Target, a 2-aminomuconate deaminase from Burkholderiaceae: MDTSDALPAGGHYNKWRVVGDLMFFAGQVPRDDDRKILGETLEEQTVATIRNVQKVLQSAGCDLKDLVQIRAYLADPSDFSRFNSVYAEVMGEIRPPRTMISCQLNGVLVEIDGVAAKPSV

Starting minibinder, 75 residues: SRTLTEEQFDRLEALFERHAPGQVERLRRIRRKMRAAGSPRAISGLYQLAVFVAENALADAPEASRALRRLLREN

The site on the target was largely helical. It combined the hydrophobic residues Val47, Ile50, Leu64, Val86, Val90 and Met91 with the polar residues Glu43, Glu44, Arg51, Gln54 and Glu89, while loops contributed Glu40, Thr41 and Gly92. The binder faced it with helices 2 and 3.

Every structure and effect described here was predicted, and none rests on a binding measurement. Each design was made from the best one so far, called the parent, and compared with it.

## Design 1: E55Y

In this binder, E55Y was predicted to reduce binding sharply. Glu55, on binder helix 3, had formed a salt bridge with the target's Arg51, which uncharged tyrosine cannot do. The mutant could not be placed reliably on the target, so loss of the charge pair was a plausible cause but could not be confirmed from its structure.

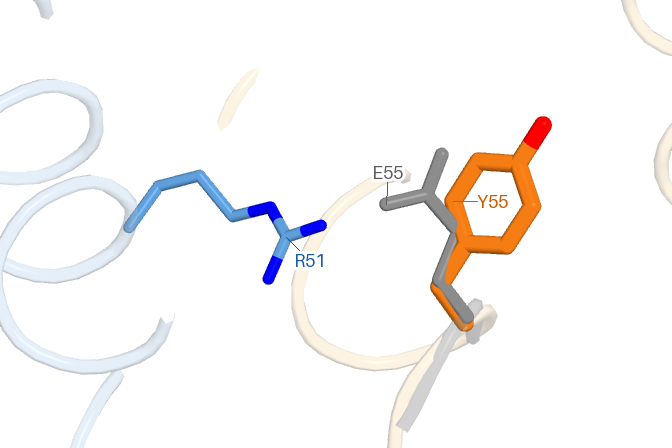
E55Y beside target Arg51, with the old side chain in gray, the new one in orange and the target's residues in blue. In every panel, a dashed line is a polar contact in that particular model; the text follows the consensus of the predictions, so the two can differ.

## Design 2: Q48E

For predicted binding to the target, Q48E was beneficial. The mutation replaced an amide on helix 3 with a carboxylate of nearly the same shape. Both side chains rested against the target's Val47, and no new salt bridge appeared, so the contacts did not explain the gain. This design became the parent.

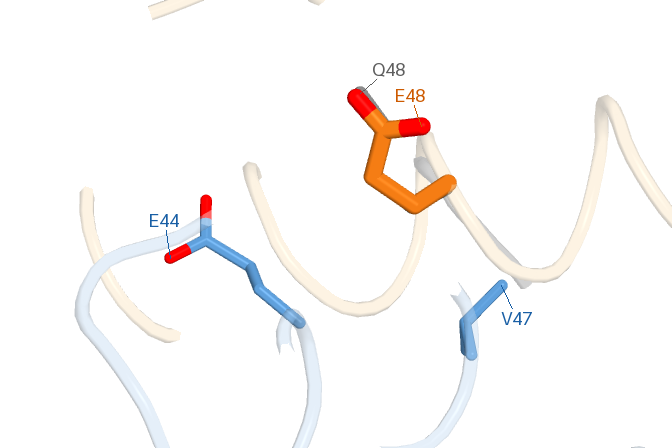
Q48E with target Glu44 and Val47.

## Design 3: N56S

Introducing N56S brought a steep decline in predicted binding. Asn56, on helix 3, had hydrogen-bonded to the target's Gln54. Serine made no lasting contact, and the binder's Phe52 also lost touch with Gln54. Although serine can form hydrogen bonds, it was probably too short to reach this partner.

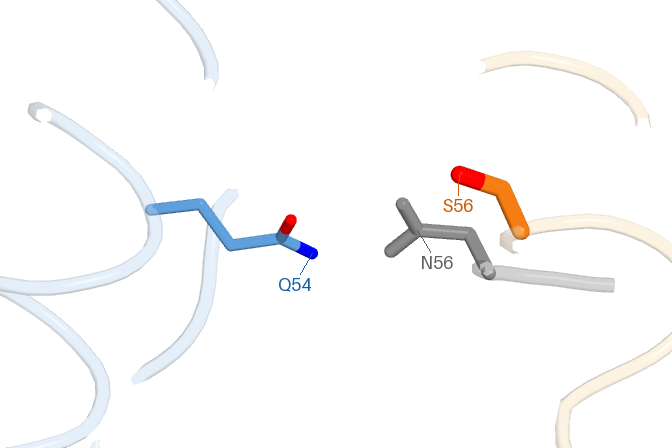
N56S with target Gln54.

## Design 4: L49I

Carrying L49I, the binder was predicted to be stronger than its parent. Leu49, on helix 3, had lain against the target's Glu89 and Val90; isoleucine kept these contacts and added Val86. The two side chains are isomers, but isoleucine branches closer to the backbone, a shape that apparently suited this patch better. The mutation joined Q48E in the parent.

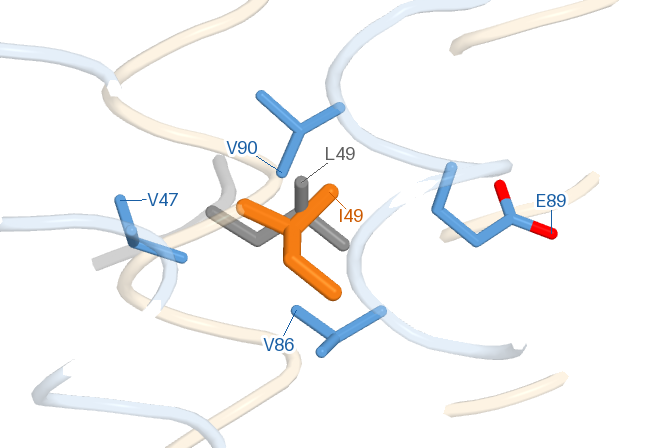
L49I with target Val47, Val86, Glu89 and Val90.

## Design 5: N56D

With N56D in place, modelled binding was weaker than for the parent. The hydrogen bond to the target's Gln54 disappeared, and a new contact between the binder's Phe52 and target Val47 did not compensate. Aspartate matches asparagine in size but is charged and lacks its hydrogen-bond donor, which suggested that length alone was not enough here.

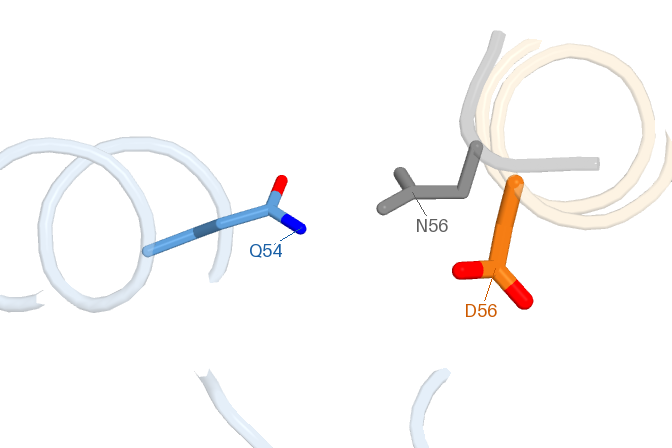
N56D with target Gln54.

## Design 6: R41Q

In this binder, R41Q did not appreciably alter predicted binding. The binder's Arg41, on helix 3, had leaned against the target's Thr41, and glutamine did the same. The positive charge therefore seemed dispensable, and the parent was retained.

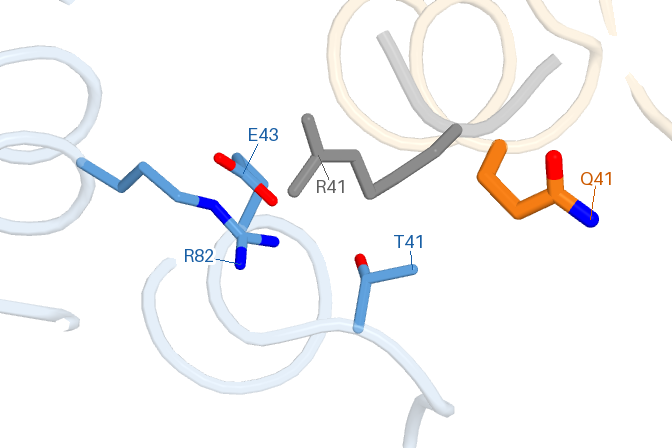
R41Q with target Thr41, Glu43 and Arg82.

## Design 7: R26S

For computed binding, R26S was essentially neutral. Arg26, on binder helix 2, had hydrogen-bonded to the target backbone at Glu89 and Val90. Serine only grazed Glu89, while the binder's Phe52 picked up a contact with target Val47. The backbone bonds may have been worth little, since exposed polar groups can bond to water instead. Arg26 stayed in the parent.

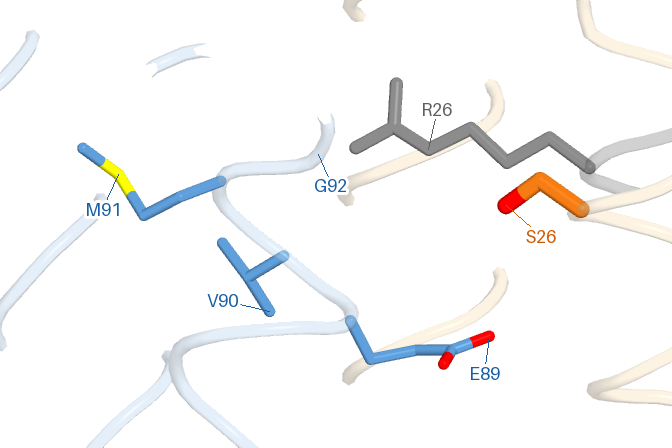
R26S with target Glu89, Val90, Met91 and Gly92.

## Design 8: F52L

Introducing F52L led to a decline in predicted binding. From helix 3, the Phe52 ring had touched the target's Ile50, Arg51, Gln54, Leu64 and Val90. Leucine met Val47 and kept Ile50, Arg51 and Val90, but lost Gln54 and Leu64. Though still hydrophobic, it was probably too small to fill the space.

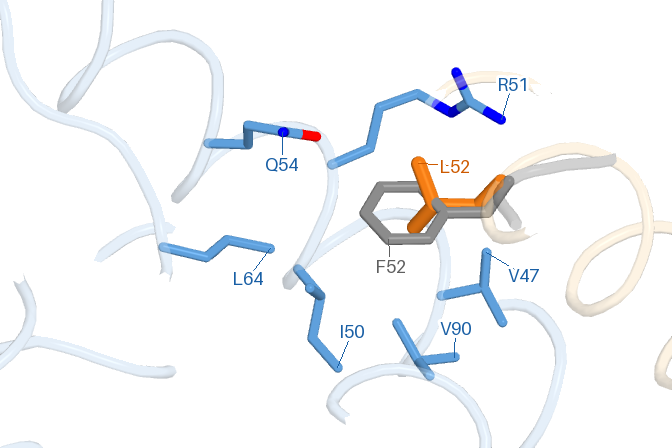
F52L with target Val47, Ile50, Arg51, Gln54, Leu64 and Val90.

## Design 9: R28A/M34F

Carrying R28A/M34F, the binder was expected to be stronger than its parent. Both positions lay on helix 2, and neither made a persistent target contact before or after mutation. The binder's Phe52 gained target Val47, but this had also happened in designs that did not improve.

Alanine favors helices and phenylalanine adds hydrophobic bulk, so an effect on the binder's own fold was possible. Neither mutation could be credited separately, and both were carried forward.

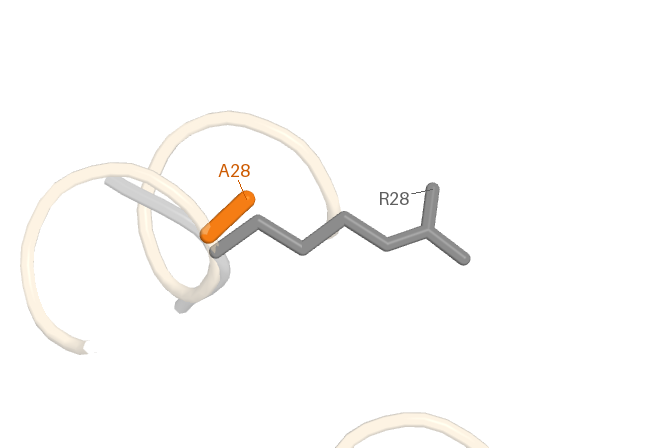
R28A, with no target residue close enough to be drawn.

## Design 10: F52W

With F52W in place, predicted binding was much weaker than for the parent. Tryptophan kept most of the phenylalanine contacts and added a hydrogen bond to the backbone of target Val90, but it lost Val47. Elsewhere, the binder's Arg41 parted from target Thr41, and its Ile49 from target Val90. The larger ring probably disturbed the seating of helix 3, at a cost the new bond could not repay.

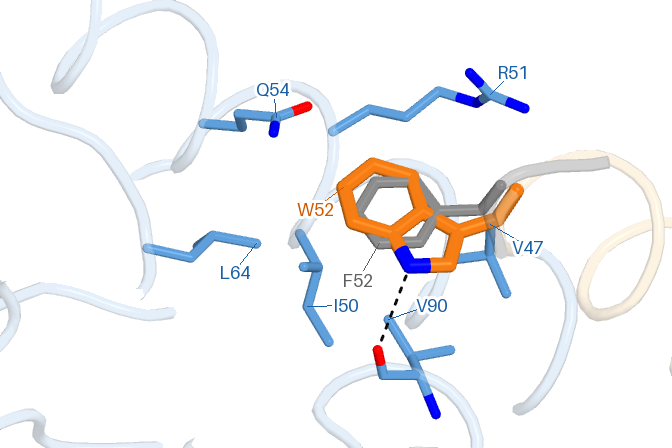
F52W with target Val47, Ile50, Arg51, Gln54, Leu64 and Val90.

## Design 11: F52L

In this binder, which now included R28A/M34F, F52L again reduced predicted binding. Leucine retained the target's Val47, Ile50, Arg51 and Val90 but, as before, missed Gln54 and Leu64. The same result in a different parent supported the inference that the reach of the phenyl ring mattered.

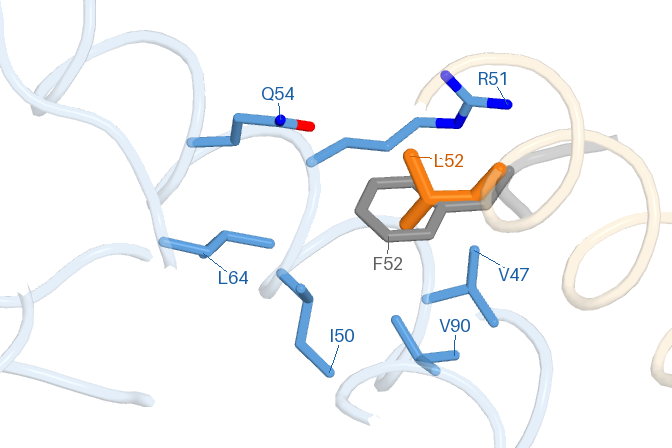
F52L among target Val47, Ile50, Arg51, Gln54, Leu64 and Val90.

## Design 12: K33P/E48S

For modelled binding, K33P/E48S was detrimental. Lys33, on binder helix 2, had formed a salt bridge with the target's Glu89, whereas proline made no stable contact. Ser48 still touched target Val47, as glutamate had. Proline tends to disrupt helices, and serine removed the glutamate that had helped earlier, so either mutation or both could have been responsible.

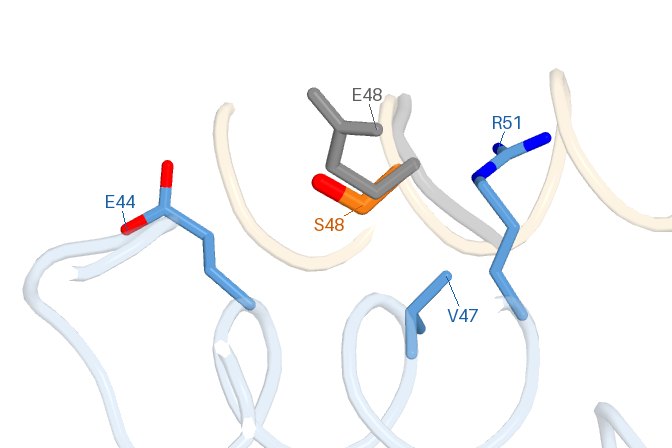
E48S with target Glu44, Val47 and Arg51.

## Design 13: I49L

Introducing I49L produced a decline in computed binding. Restoring leucine to this binder position preserved the contacts with target Glu89 and Val90 but gave up Val86. This mirrored Design 4 and strengthened the case that isoleucine helped by reaching Val86.

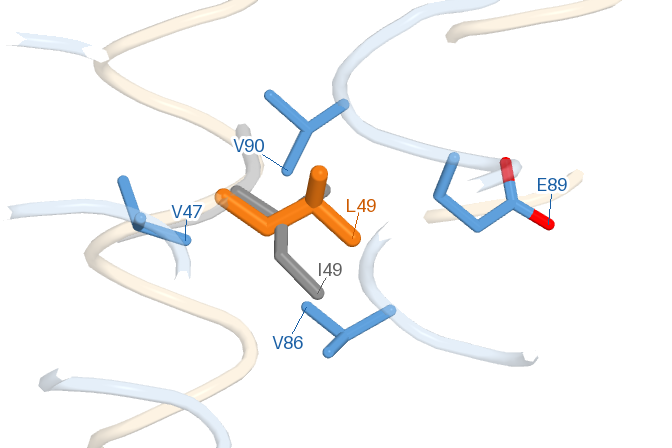
I49L with target Val47, Val86, Glu89 and Val90.

## Design 14: N56Q

Carrying N56Q, the binder was predicted to be little different from its parent. Glutamine maintained the hydrogen bond to target Gln54, although the binder's Phe52 lost its contact with that residue. Set beside serine and aspartate, this suggested that position 56 needed a neutral amide able to reach Gln54, with some latitude in length. Asn56 was retained.

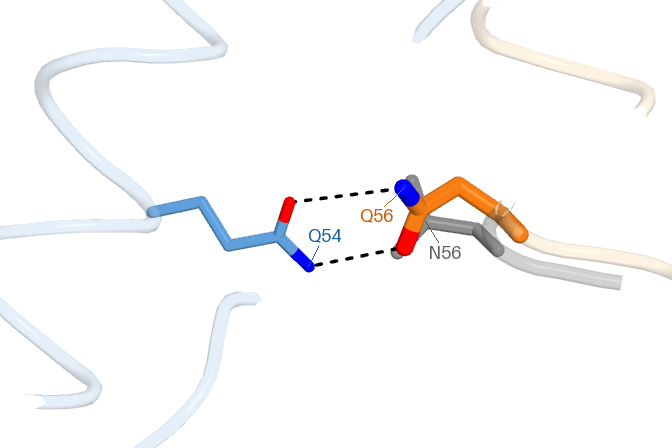
N56Q with target Gln54.

## Design 15: E55Y

With E55Y in place, expected binding was weaker than for the parent. The penalty was smaller than in Design 1, and this time the complex could be interpreted: the salt bridge to target Arg51 was gone, and tyrosine found no consistent partner. An aromatic ring can stack against arginine, but here it apparently offered no substitute for the opposite charge.

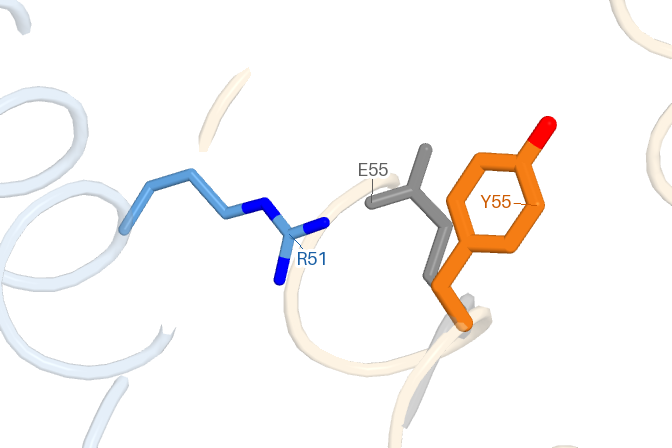
E55Y with target Arg51.

## Design 16: R41A

In this binder, R41A left predicted binding about the same. In this parent, Arg41 formed a salt bridge with the target's Glu40 as well as touching Thr41. Alanine lost the bridge and only brushed Thr41. Together with R41Q, this implied that contacts with this target loop contributed little, and the parent was kept.

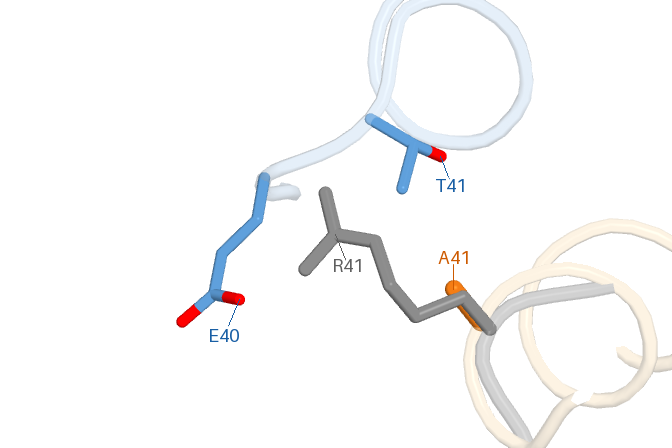
R41A with target Glu40 and Thr41.

## Design 17: R26E

For predicted binding, R26E was detrimental. Glutamate gave up the binder's hydrogen bonds to the backbone of target Glu89 and Val90, and placed a negative charge near Glu89. Serine had lost the same bonds without penalty, so repulsion was the likelier cause.

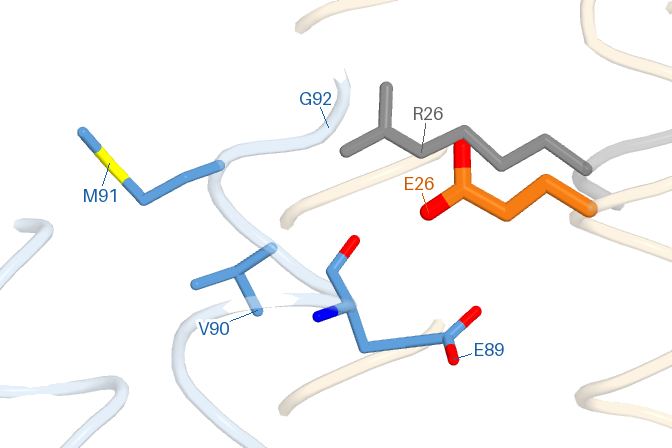
R26E with target Glu89, Val90, Met91 and Gly92.

## Design 18: K33E

Introducing K33E gave no clear shift in predicted binding, and the parent was retained. The binder's salt bridge with target Glu89 was replaced by a close approach of like charges. The contacts did not explain why this was tolerated when R26E was not. The result also suggested that the lost salt bridge alone did not account for the decline with K33P/E48S.

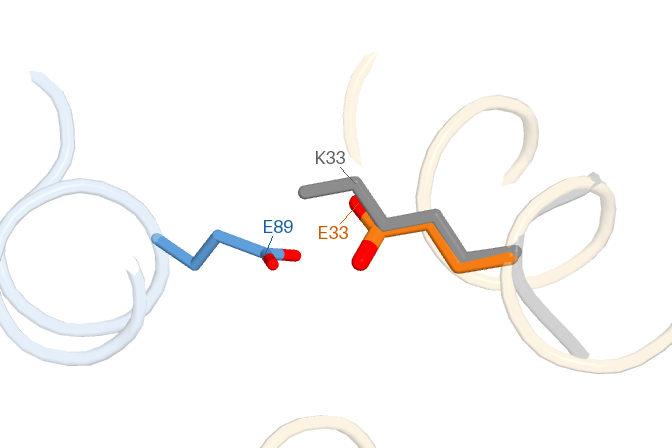
K33E with target Glu89.

## Design 19: F52Y

Carrying F52Y, the binder was predicted to be far weaker than its parent. Tyrosine kept the target's Val47, Ile50, Arg51 and Val90, but lost Leu64 and exchanged packing against Gln54 for a hydrogen bond. Its hydroxyl probably made the ring too long and polar for this partly hydrophobic space. As with tryptophan, an added hydrogen bond accompanied a worse design.

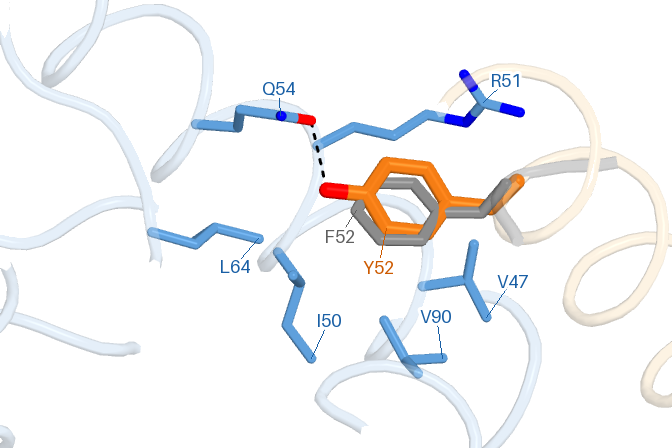
F52Y with target Val47, Ile50, Arg51, Gln54, Leu64 and Val90.

## The final design

The best design was Design 9, which combined R28A/M34F/Q48E/L49I. It was predicted to bind far better than the starting binder, and its interface was modelled with confidence.

Final sequence: SRTLTEEQFDRLEALFERHAPGQVERLARIRRKFRAAGSPRAISGLYEIAVFVAENALADAPEASRALRRLLREN

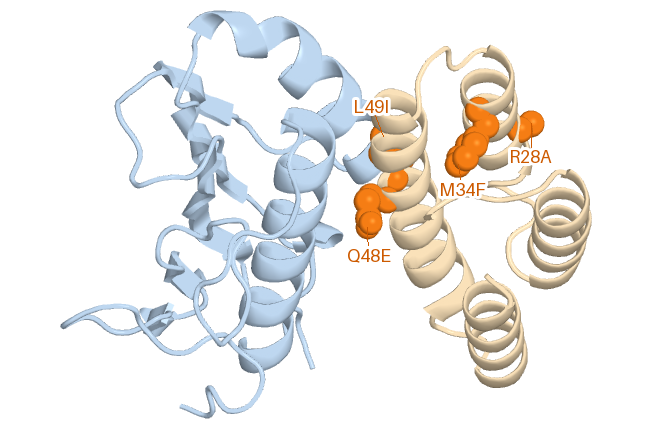
The whole final complex, with the target in pale blue, the binder in pale orange and the side chains that differ from the start as orange spheres.

## What the target wants

The predictions favored an interface carried by binder helix 3. At position 52 they preferred phenylalanine, lying among target Val47, Ile50, Arg51, Gln54, Leu64 and Val90, and at position 49 isoleucine, which reached Val86 as well as Glu89 and Val90. Alongside this packing, they favored glutamate at 55 to pair with target Arg51 and a neutral amide, asparagine or glutamine, at 56 to bond with Gln54. Glutamate at 48 and the Ala28/Phe34 pair also helped, for reasons the contacts left open.

Binder position 41 tolerated shorter, uncharged side chains, 26 tolerated serine, and 33 even accepted a charge reversal. The hydrogen bond from binder Ser44 to target Glu44 was never tested by mutation.

The predictions argued against smaller, larger or more polar replacements for Phe52, leucine at 49, tyrosine at 55, serine or aspartate at 56, glutamate at 26, and the K33P/E48S combination. In these models, a close hydrophobic fit flanked by well-matched polar partners mattered more than simply adding hydrogen bonds.